# Mutations in a minibinder against a Microbacterium transcriptional regulator

The target was a transcriptional regulator from an unclassified Microbacterium.

Target sequence: MSRAESTDPVARLNDTFAPSVAFGLMAVLNDGADLEVETLRRIFPGDADGLRDAIRRLEAQRFVVVDRRLLRATGGDWVRTTPKGRAAFAAHLAALREIAWADEG

Starting minibinder sequence: MKLSKEEREELYEMIKEAVREVKEKHPDVPPKIRKLAEGDFDVDDDRELELIVQLLYVLVLEHPEAREAYFEVMKKYYA

Predicted starting complex, target first:
Amino acid sequence: MSRAESTDPVARLNDTFAPSVAFGLMAVLNDGADLEVETLRRIFPGDADGLRDAIRRLEAQRFVVVDRRLLRATGGDWVRTTPKGRAAFAAHLAALREIAWADEG
Amino acid sequence: MKLSKEEREELYEMIKEAVREVKEKHPDVPPKIRKLAEGDFDVDDDRELELIVQLLYVLVLEHPEAREAYFEVMKKYYA
Repeated sequence: MSRAESTDPVARLNDTFAPSVAFGLMAVLNDGADLEVETLRRIFPGDADGLRDAIRRLEAQRFVVVDRRLLRATGGDWVRTTPKGRAAFAAHLAALREIAWADEG
Repeated sequence: MKLSKEEREELYEMIKEAVREVKEKHPDVPPKIRKLAEGDFDVDDDRELELIVQLLYVLVLEHPEAREAYFEVMKKYYA
């Protein structure tokens, strides 16, 4: 019975990271850096609305925090991951690793 | 994400190059990643392409030398 989703790594993928720039955002922030929104726009230049939506979606899940303490440039805001977000991303990566090493058959 | 067919083909070649670079230094790569270097995936399937980009990041975590190549792929894919 393949309905035991706890054993199927595809079922353990977190939809929050799948449909947009959200995965890329977590990947860039995974090193523990706080990054300014303007810096993130330079990394993901083709879809400013998508980036804003991804940040908002991640913030709603409490996976990131947007910090407005220092306004120095046009973007003004800084983004960093939370412990919850890092744990969720690590679980997503673990499922991806299982998929990567899975035999085709 | 809506890449043109030409952009997808270009991205596919970048992914193959990134995987090949890791293979030169590490003979044992994940089977699904090894198939990418052999050209065995459907570049027209948006969902498969997104999964492949995510799988490439997993490879980078195990092989930091591929980090720069991955970031070039990421910038192209998420542009």

All structures and binding outcomes described here were predicted by computation, and none was measured in an experiment.

Step 1. The p.Leu51Tyr variant, modelled in complex with the target, seemed to bind about as well as the starting design. Leu51, in the binder's third helix, had only grazed target Leu96. The larger tyrosine rested against target Ile99, while binder Met74 lost its contact with target Val28. The gain and the loss may have offset each other, and the starting sequence remained the working design.

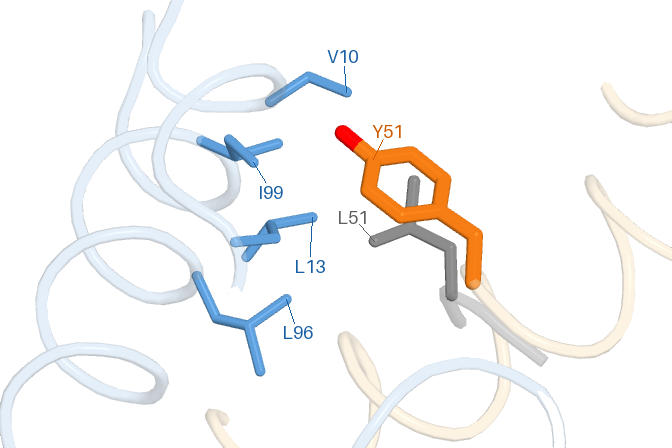
The p.Leu51Tyr mutation, with the old side chain in gray, the new one in orange, and target Val10, Leu13, Leu96 and Ile99 in blue. Dashes in these pictures mark polar contacts in a single prediction; the text counts only contacts that most of the models share.

Step 2. For the p.Lys32Arg/p.Lys35Arg variant, the predicted strength of binding grew. Both positions lay in the binder's second helix. Arg32 preserved the packing and the backbone-to-backbone hydrogen bond with target Ala100, but gave up the lysine's contact with target Ile99. Lys35 had lacked a steady partner, whereas Arg35 just reached target Glu104. Arginine's broad, positively charged guanidinium group may have suited the acidic end of the target chain, although the contributions of the two mutations could not be separated. Both entered the working design.

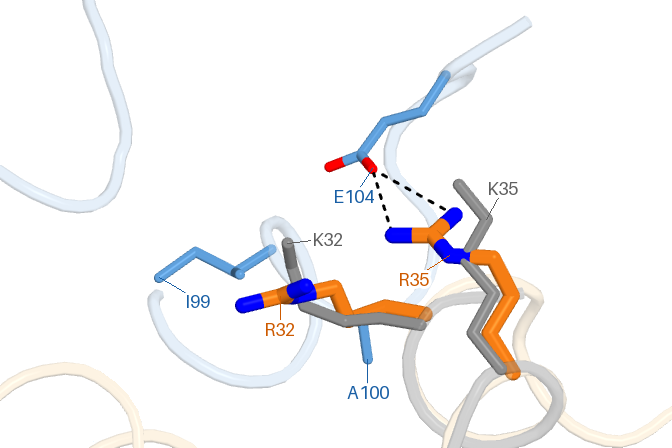
The p.Lys32Arg/p.Lys35Arg mutations, with target Ile99, Ala100 and Glu104.

Step 3. The p.Pro30Phe mutation was predicted to be affinity-reducing. In the loop before the binder's second helix, phenylalanine lay against target Ala100 and Trp101, just as proline had. Elsewhere, binder Leu51 gained contact with target Ile99, and the salt bridge from binder Arg67 to target Asp31 disappeared. The aromatic ring thus found no new partner, and removing proline's restraint on the backbone may have loosened the loop. Pro30 was retained.

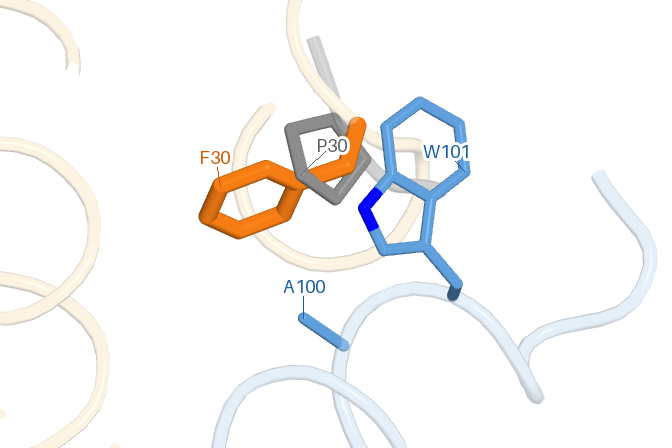
The p.Pro30Phe mutation beside target Ala100 and Trp101.

Step 4. After p.Met74Phe, the binder was expected to bind more tightly. Met74, in its fourth helix, had covered target Gly24, Val28 and Phe44. Phenylalanine kept these partners and added target Ile43, which suggested that a broad, rigid ring filled this nonpolar patch better than a flexible chain. Binder Leu51 again met target Ile99, and binder Arg67 again lost its salt bridge to target Asp31. Because the same distant changes had accompanied the opposite outcome in step 3, they were unlikely to have decided either result. Phe74 was carried forward.

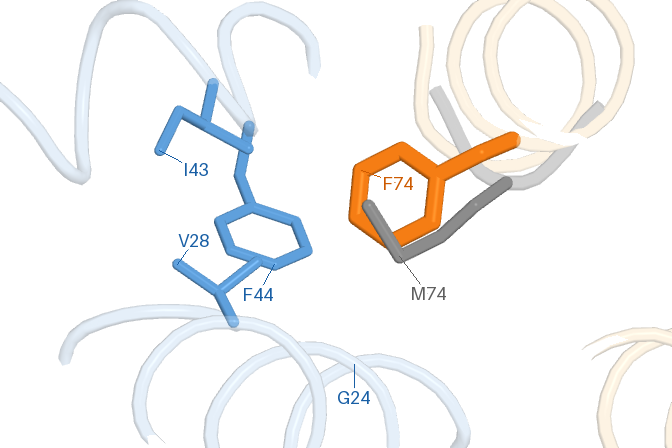
The p.Met74Phe mutation, with target Gly24, Val28, Ile43 and Phe44.

Step 5. Applied to the working design, p.Tyr12Lys was computed to be roughly neutral for binding. Position 12 lay in the binder's first helix, and neither residue there made lasting contact with the target. A salt bridge appeared between binder Arg35 and target Asp103 without evident benefit, perhaps because water competes strongly for charged groups at a protein surface. The working design was left unchanged.

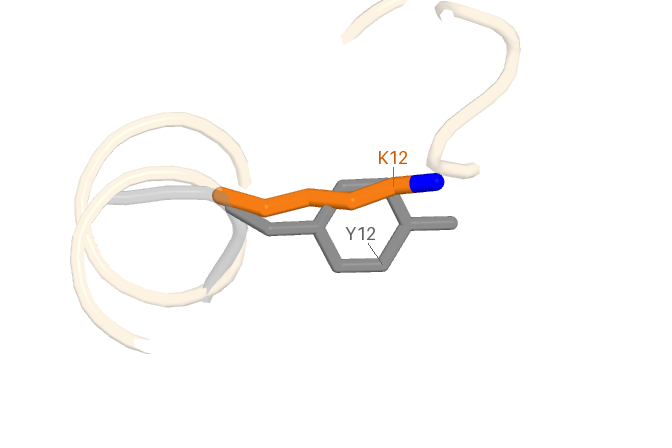
The p.Tyr12Lys mutation, with no target residue near enough to be drawn.

Step 6. When introduced into this binder, p.Lys5Arg/p.Lys23Leu/p.Ile52Val had no appreciable effect on predicted binding. Binder positions 5 and 23 belonged to the first helix and position 52 to the third, and none engaged the target steadily before or after mutation. That lack of contact probably explained why even the removal of a charge was tolerated. Binder Leu51 parted from target Ile99 at no apparent cost. The set was not adopted.

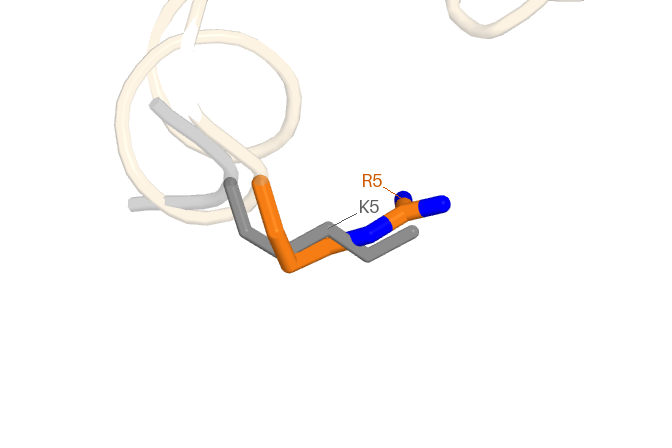
The p.Lys5Arg mutation, with no target residue within drawing distance.

Step 7. Modelled with the target, the single p.Ile52Val variant seemed no different as a binder from the working design. Valine shortened the side chain while keeping its branched, nonpolar character, and like isoleucine it had no stable target partner. The neighbouring binder residue Leu51 once more lost target Ile99, reinforcing the impression that this contact contributed little. Ile52 stayed in place.

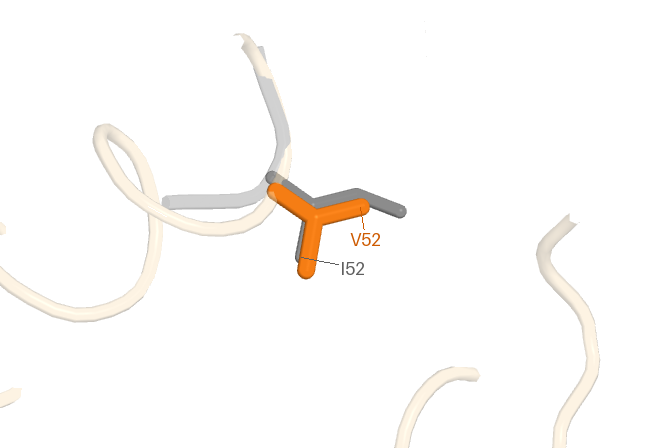
The p.Ile52Val mutation, with no target residue close enough to appear.

Step 8. For the p.Leu55Asp variant, the computed strength of binding shrank. Leu55, in the binder's third helix, had nestled against target Leu96 and Ala100, whereas aspartate only brushed Leu96. Binder Leu51 also lost target Ile99. Burying a carboxylate against nonpolar groups strips it of water without supplying a partner, which probably made aspartate a poor fit here. New contacts with target Asp103, through packing by binder Arg32 and a salt bridge from binder Arg35, did not make up the difference. Leu55 was kept.

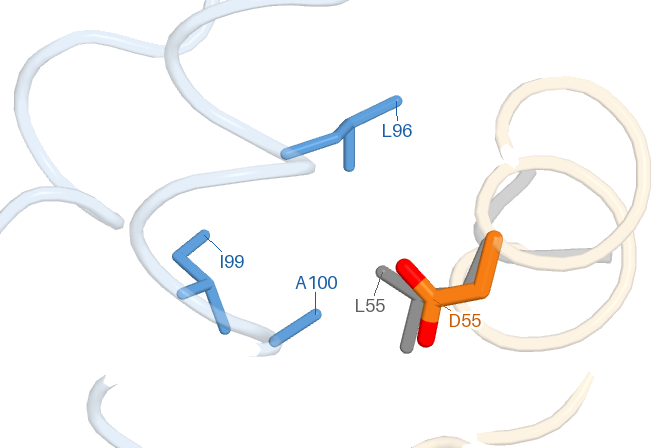
The p.Leu55Asp mutation, with target Leu96, Ile99 and Ala100.

Step 9. The prediction for p.Phe71Glu marked it as affinity-enhancing. Neither side chain at this position in the binder's fourth helix held a steady contact with the target, so the effect appeared to be indirect. Target Asp31 gained a hydrogen bond from binder Tyr57 and recovered its salt bridge with binder Arg67, while binder Leu51 left target Ile99. Exchanging a bulky ring for glutamate may have let the third and fourth helices settle differently against the target, though the contacts did not establish a mechanism. Glu71 joined the working design.

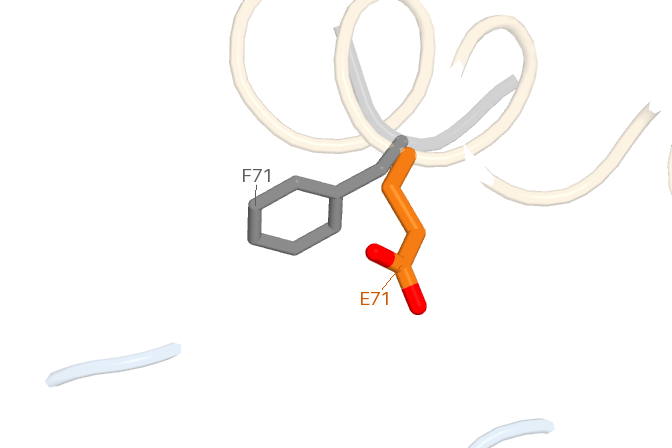
The p.Phe71Glu mutation, with no target residue near enough to be shown.

Step 10. After p.Glu62Asp, the binder was predicted to bind much as before. Glu62, in its third helix, had formed a salt bridge with target Arg97, and aspartate maintained it despite being a methylene group shorter. The long, flexible arginine could presumably accommodate either reach. The working design kept Glu62.

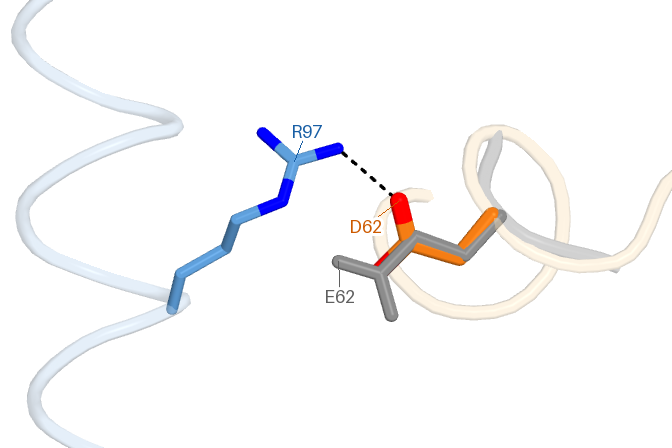
The p.Glu62Asp mutation beside target Arg97.

Step 11. Applied together to the working design, p.Lys23Leu/p.Glu62Asp were essentially binding-neutral in the prediction. Binder Leu23 made no steady target contact from the first helix, like the lysine it replaced, and binder Asp62 again took over the pairing with target Arg97. The result agreed with the earlier tolerance at both positions, and neither mutation was taken up at this step.

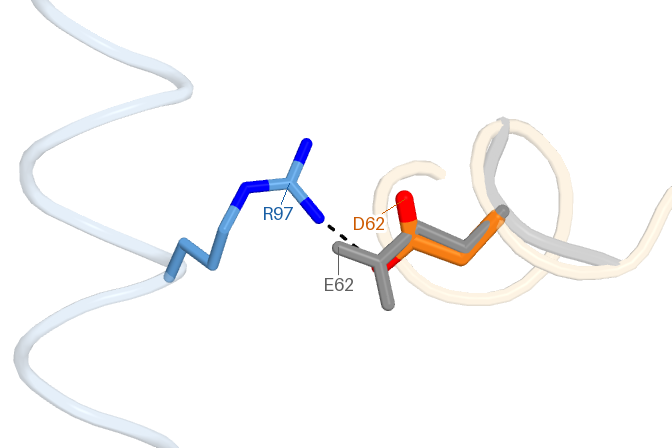
The p.Glu62Asp mutation of the double variant, with target Arg97.

Step 12. When introduced into the binder, p.Gln54His impaired modelled binding to the target. From the third helix, Gln54 had lain along target Phe23 and Leu96 while hydrogen bonding to target His92. Histidine retained only Phe23, and binder Ile33 also lost target Ala100. New packing between binder Val58 and target Leu93, and a hydrogen bond from binder Tyr77 to target Ser20, did not compensate. Although histidine can form hydrogen bonds, its rigid ring apparently could not reproduce the placement of the glutamine amide. Gln54 was retained.

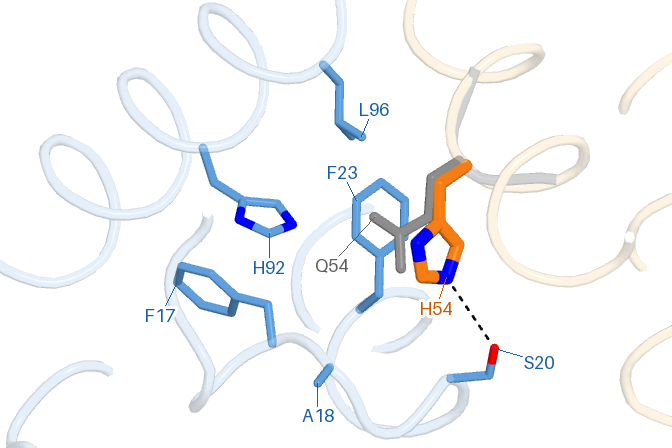
The p.Gln54His mutation, with target Phe17, Ala18, Ser20, Phe23, His92 and Leu96.

Step 13. For the p.Gln54Val variant, the predicted strength of binding fell sharply. Valine still met target Phe23 and Leu96, but had no polar side-chain group to offer target His92. Both replacements at binder position 54 had therefore lost that hydrogen bond, pointing to it as an important part of recognition. The greater penalty for valine was not explained by the contacts alone, and may have reflected the poor fit of beta-branched residues in helices. The mutation was discarded.

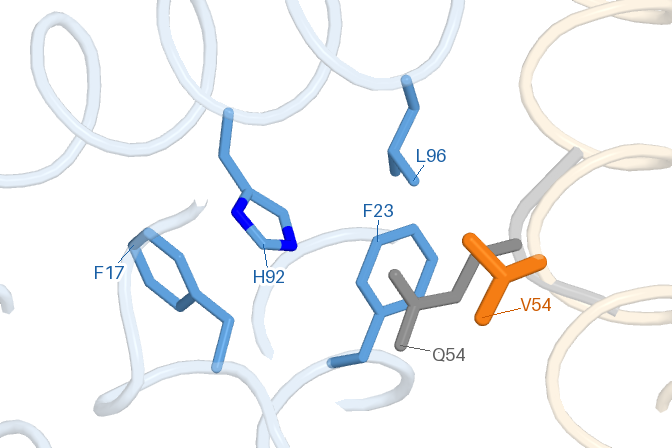
The p.Gln54Val mutation, with target Phe17, Phe23, His92 and Leu96.

Step 14. The p.Tyr70Phe/p.Tyr78Arg variant appeared to be a weaker binder in the modelled complex. Both mutations fell in the binder's fourth helix. Tyr70 had made only glancing contact with target Ala27, which Phe70 did not sustain. Tyr78 had spread across target Ser20, Val21, Gly24 and Phe44 and hydrogen bonded to the backbone of Ser20 and Gly24, whereas arginine kept only Phe44. The binder also shifted on the target. Its Tyr57 lost hydrogen bonds to target Asn30 and the backbone of target Ala27, and its Ile33 left target Ala100, although its Gln54 gained a bond to the backbone of target Phe17 and its Leu55 reached target Ile99. Losing the Tyr78 contacts was a plausible cause, but the paired mutations prevented a firm attribution. Both tyrosines stayed.

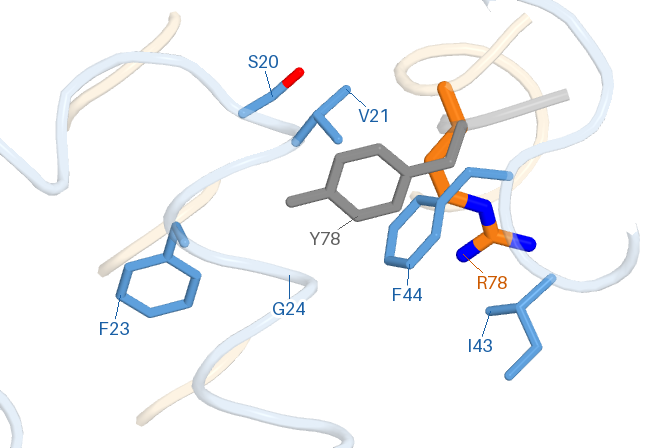
The p.Tyr78Arg mutation, with target Ser20, Val21, Phe23, Gly24, Ile43 and Phe44.

Step 15. The combination p.Pro30Tyr/p.Gln54Leu/p.Ala79Gly was computed to be strongly affinity-reducing. The variant could not be placed reliably on the target, so its contacts could not be read. In the working design, binder Pro30 had rested on target Ala100 and Trp101, binder Gln54 had engaged target Phe23, His92 and Leu96, and the binder's terminal Ala79 had skimmed target Pro45 and Gly46. Leucine could not supply the glutamine's hydrogen bond, and positions 30 and 54 had each been sensitive before, but no single mutation could be held responsible. None was carried forward.

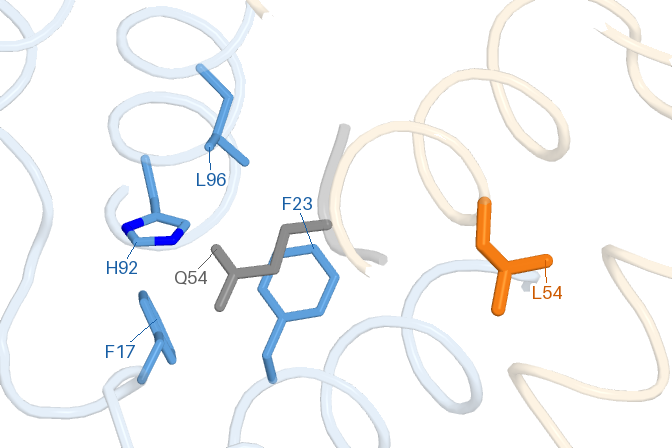
The p.Gln54Leu mutation, with the variant laid onto the earlier design's pose beside target Phe17, Phe23, His92 and Leu96.

Step 16. After p.Tyr12Lys/p.Lys23Leu/p.Glu50Ala, the binder was expected to hold the target more tightly. Its first-helix positions 12 and 23 remained without steady target partners. In its third helix, Glu50 had leaned against target Ser20, a contact that alanine gave up, so no added interaction explained the improvement. Alanine favors helices and may also have spared the cost of holding a charge at the edge of the interface. The other two mutations had appeared in neutral variants earlier, but p.Glu50Ala was never tested alone, and the gain belonged to the set. All three entered the working design.

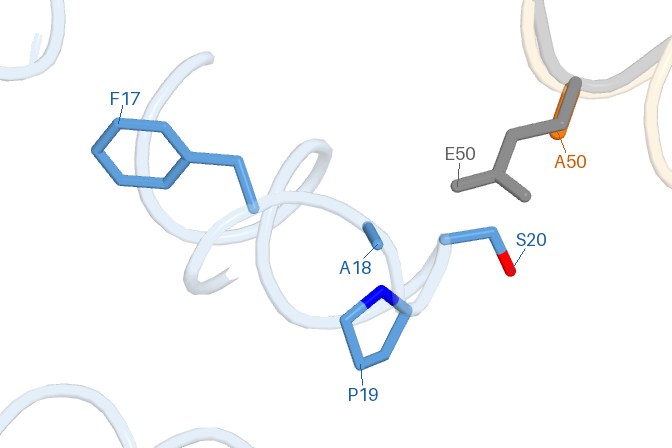
The p.Glu50Ala mutation, with target Phe17, Ala18, Pro19 and Ser20.

Step 17. Applied to the new working design, p.His26Tyr made little difference to predicted binding. Position 26 lay in the loop after the binder's first helix, where neither ring made persistent contact with the target. The added aromatic surface apparently had nothing on the target to cover, and His26 was kept.

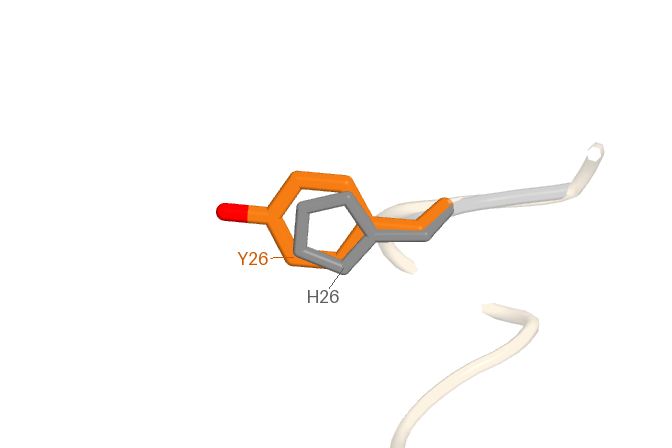
The p.His26Tyr mutation, with no target residue close enough to be drawn.

Step 18. When introduced into this binder, p.Tyr78Leu impaired computed binding. Leucine still reached target Val21 and Phe44 from the fourth helix, but lost both the packing and the backbone hydrogen bonds at target Ser20 and Gly24. Binder Phe74 exchanged target Val28 and Ile43 for Gly24, and binder Tyr57 lost its hydrogen bond to target Asp31. A new bond from binder Gln54 to the backbone of target Phe17, and contact between binder Leu61 and target Leu93, did not offset these losses. This single mutation suggested that nonpolar bulk was not enough, and that the site favored the ring and hydroxyl that both leucine and arginine lacked. Tyr78 was retained.

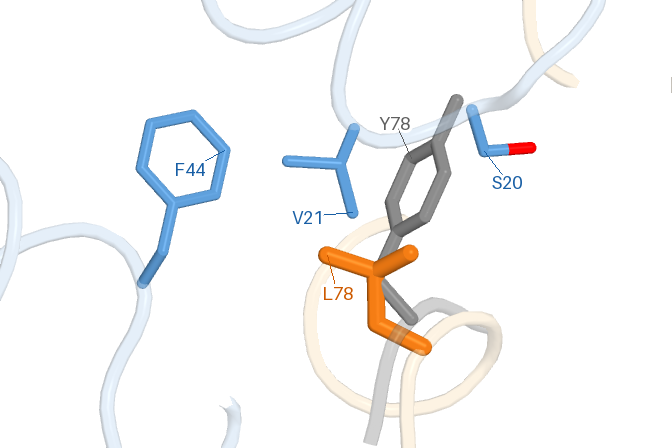
The p.Tyr78Leu mutation, with the old binder laid onto the new pose beside target Ser20, Val21 and Phe44.

The best design overall was the one reached in step 16, carrying p.Tyr12Lys/p.Lys23Leu/p.Lys32Arg/p.Lys35Arg/p.Glu50Ala/p.Phe71Glu/p.Met74Phe. It was predicted to bind far better than the starting design, and its interface was modelled with confidence.

Final sequence: MKLSKEEREELKEMIKEAVREVLEKHPDVPPRIRRLAEGDFDVDDDRELALIVQLLYVLVLEHPEAREAYEEVFKKYYA

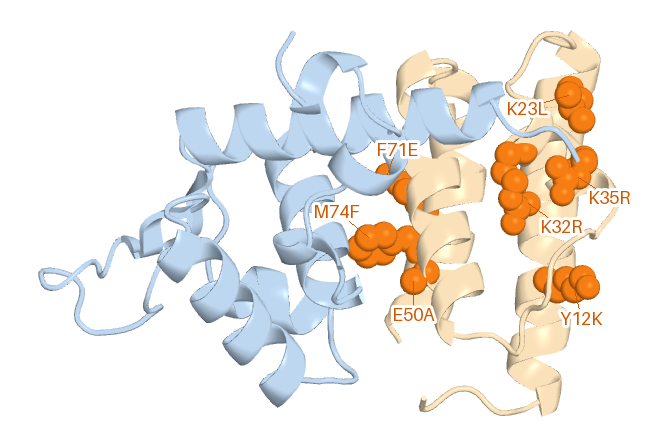
The whole final complex, with the target in pale blue, the binder in pale orange and the side chains that differ from the start as orange spheres.

Taken together, the predictions favored nonpolar packing joined to well-placed hydrogen bonds. In the binder's third helix, this meant glutamine at 54 to bond with target His92, and leucine at 55 to cover target Leu96 alongside binder Val58. Either acidic residue served at 62, opposite target Arg97. Binder Tyr57, though never mutated, appeared central, lying against target Phe23, Phe89 and Leu93 and hydrogen bonding to target Asn30, Asp31 and the Ala27 backbone.

In the binder's fourth helix, the predictions favored phenylalanine at 74 for target Val28, Ile43 and Phe44, and tyrosine at 78 for the target backbone at Ser20 and Gly24. Glutamate was preferred to phenylalanine at 71, and came with the salt bridge from binder Arg67 to target Asp31. On the other flank, binder Pro30 and Pro31 covered target Trp101, while the jointly favored Arg32 and Arg35 engaged target Ala100 and Asp103. Most mutations away from the interface were neutral. The predictions argued against phenylalanine in place of the binder's Pro30, an acidic side chain at 55, and replacements at 54 or 78 that gave up those residues' hydrogen bonds, even when some packing survived.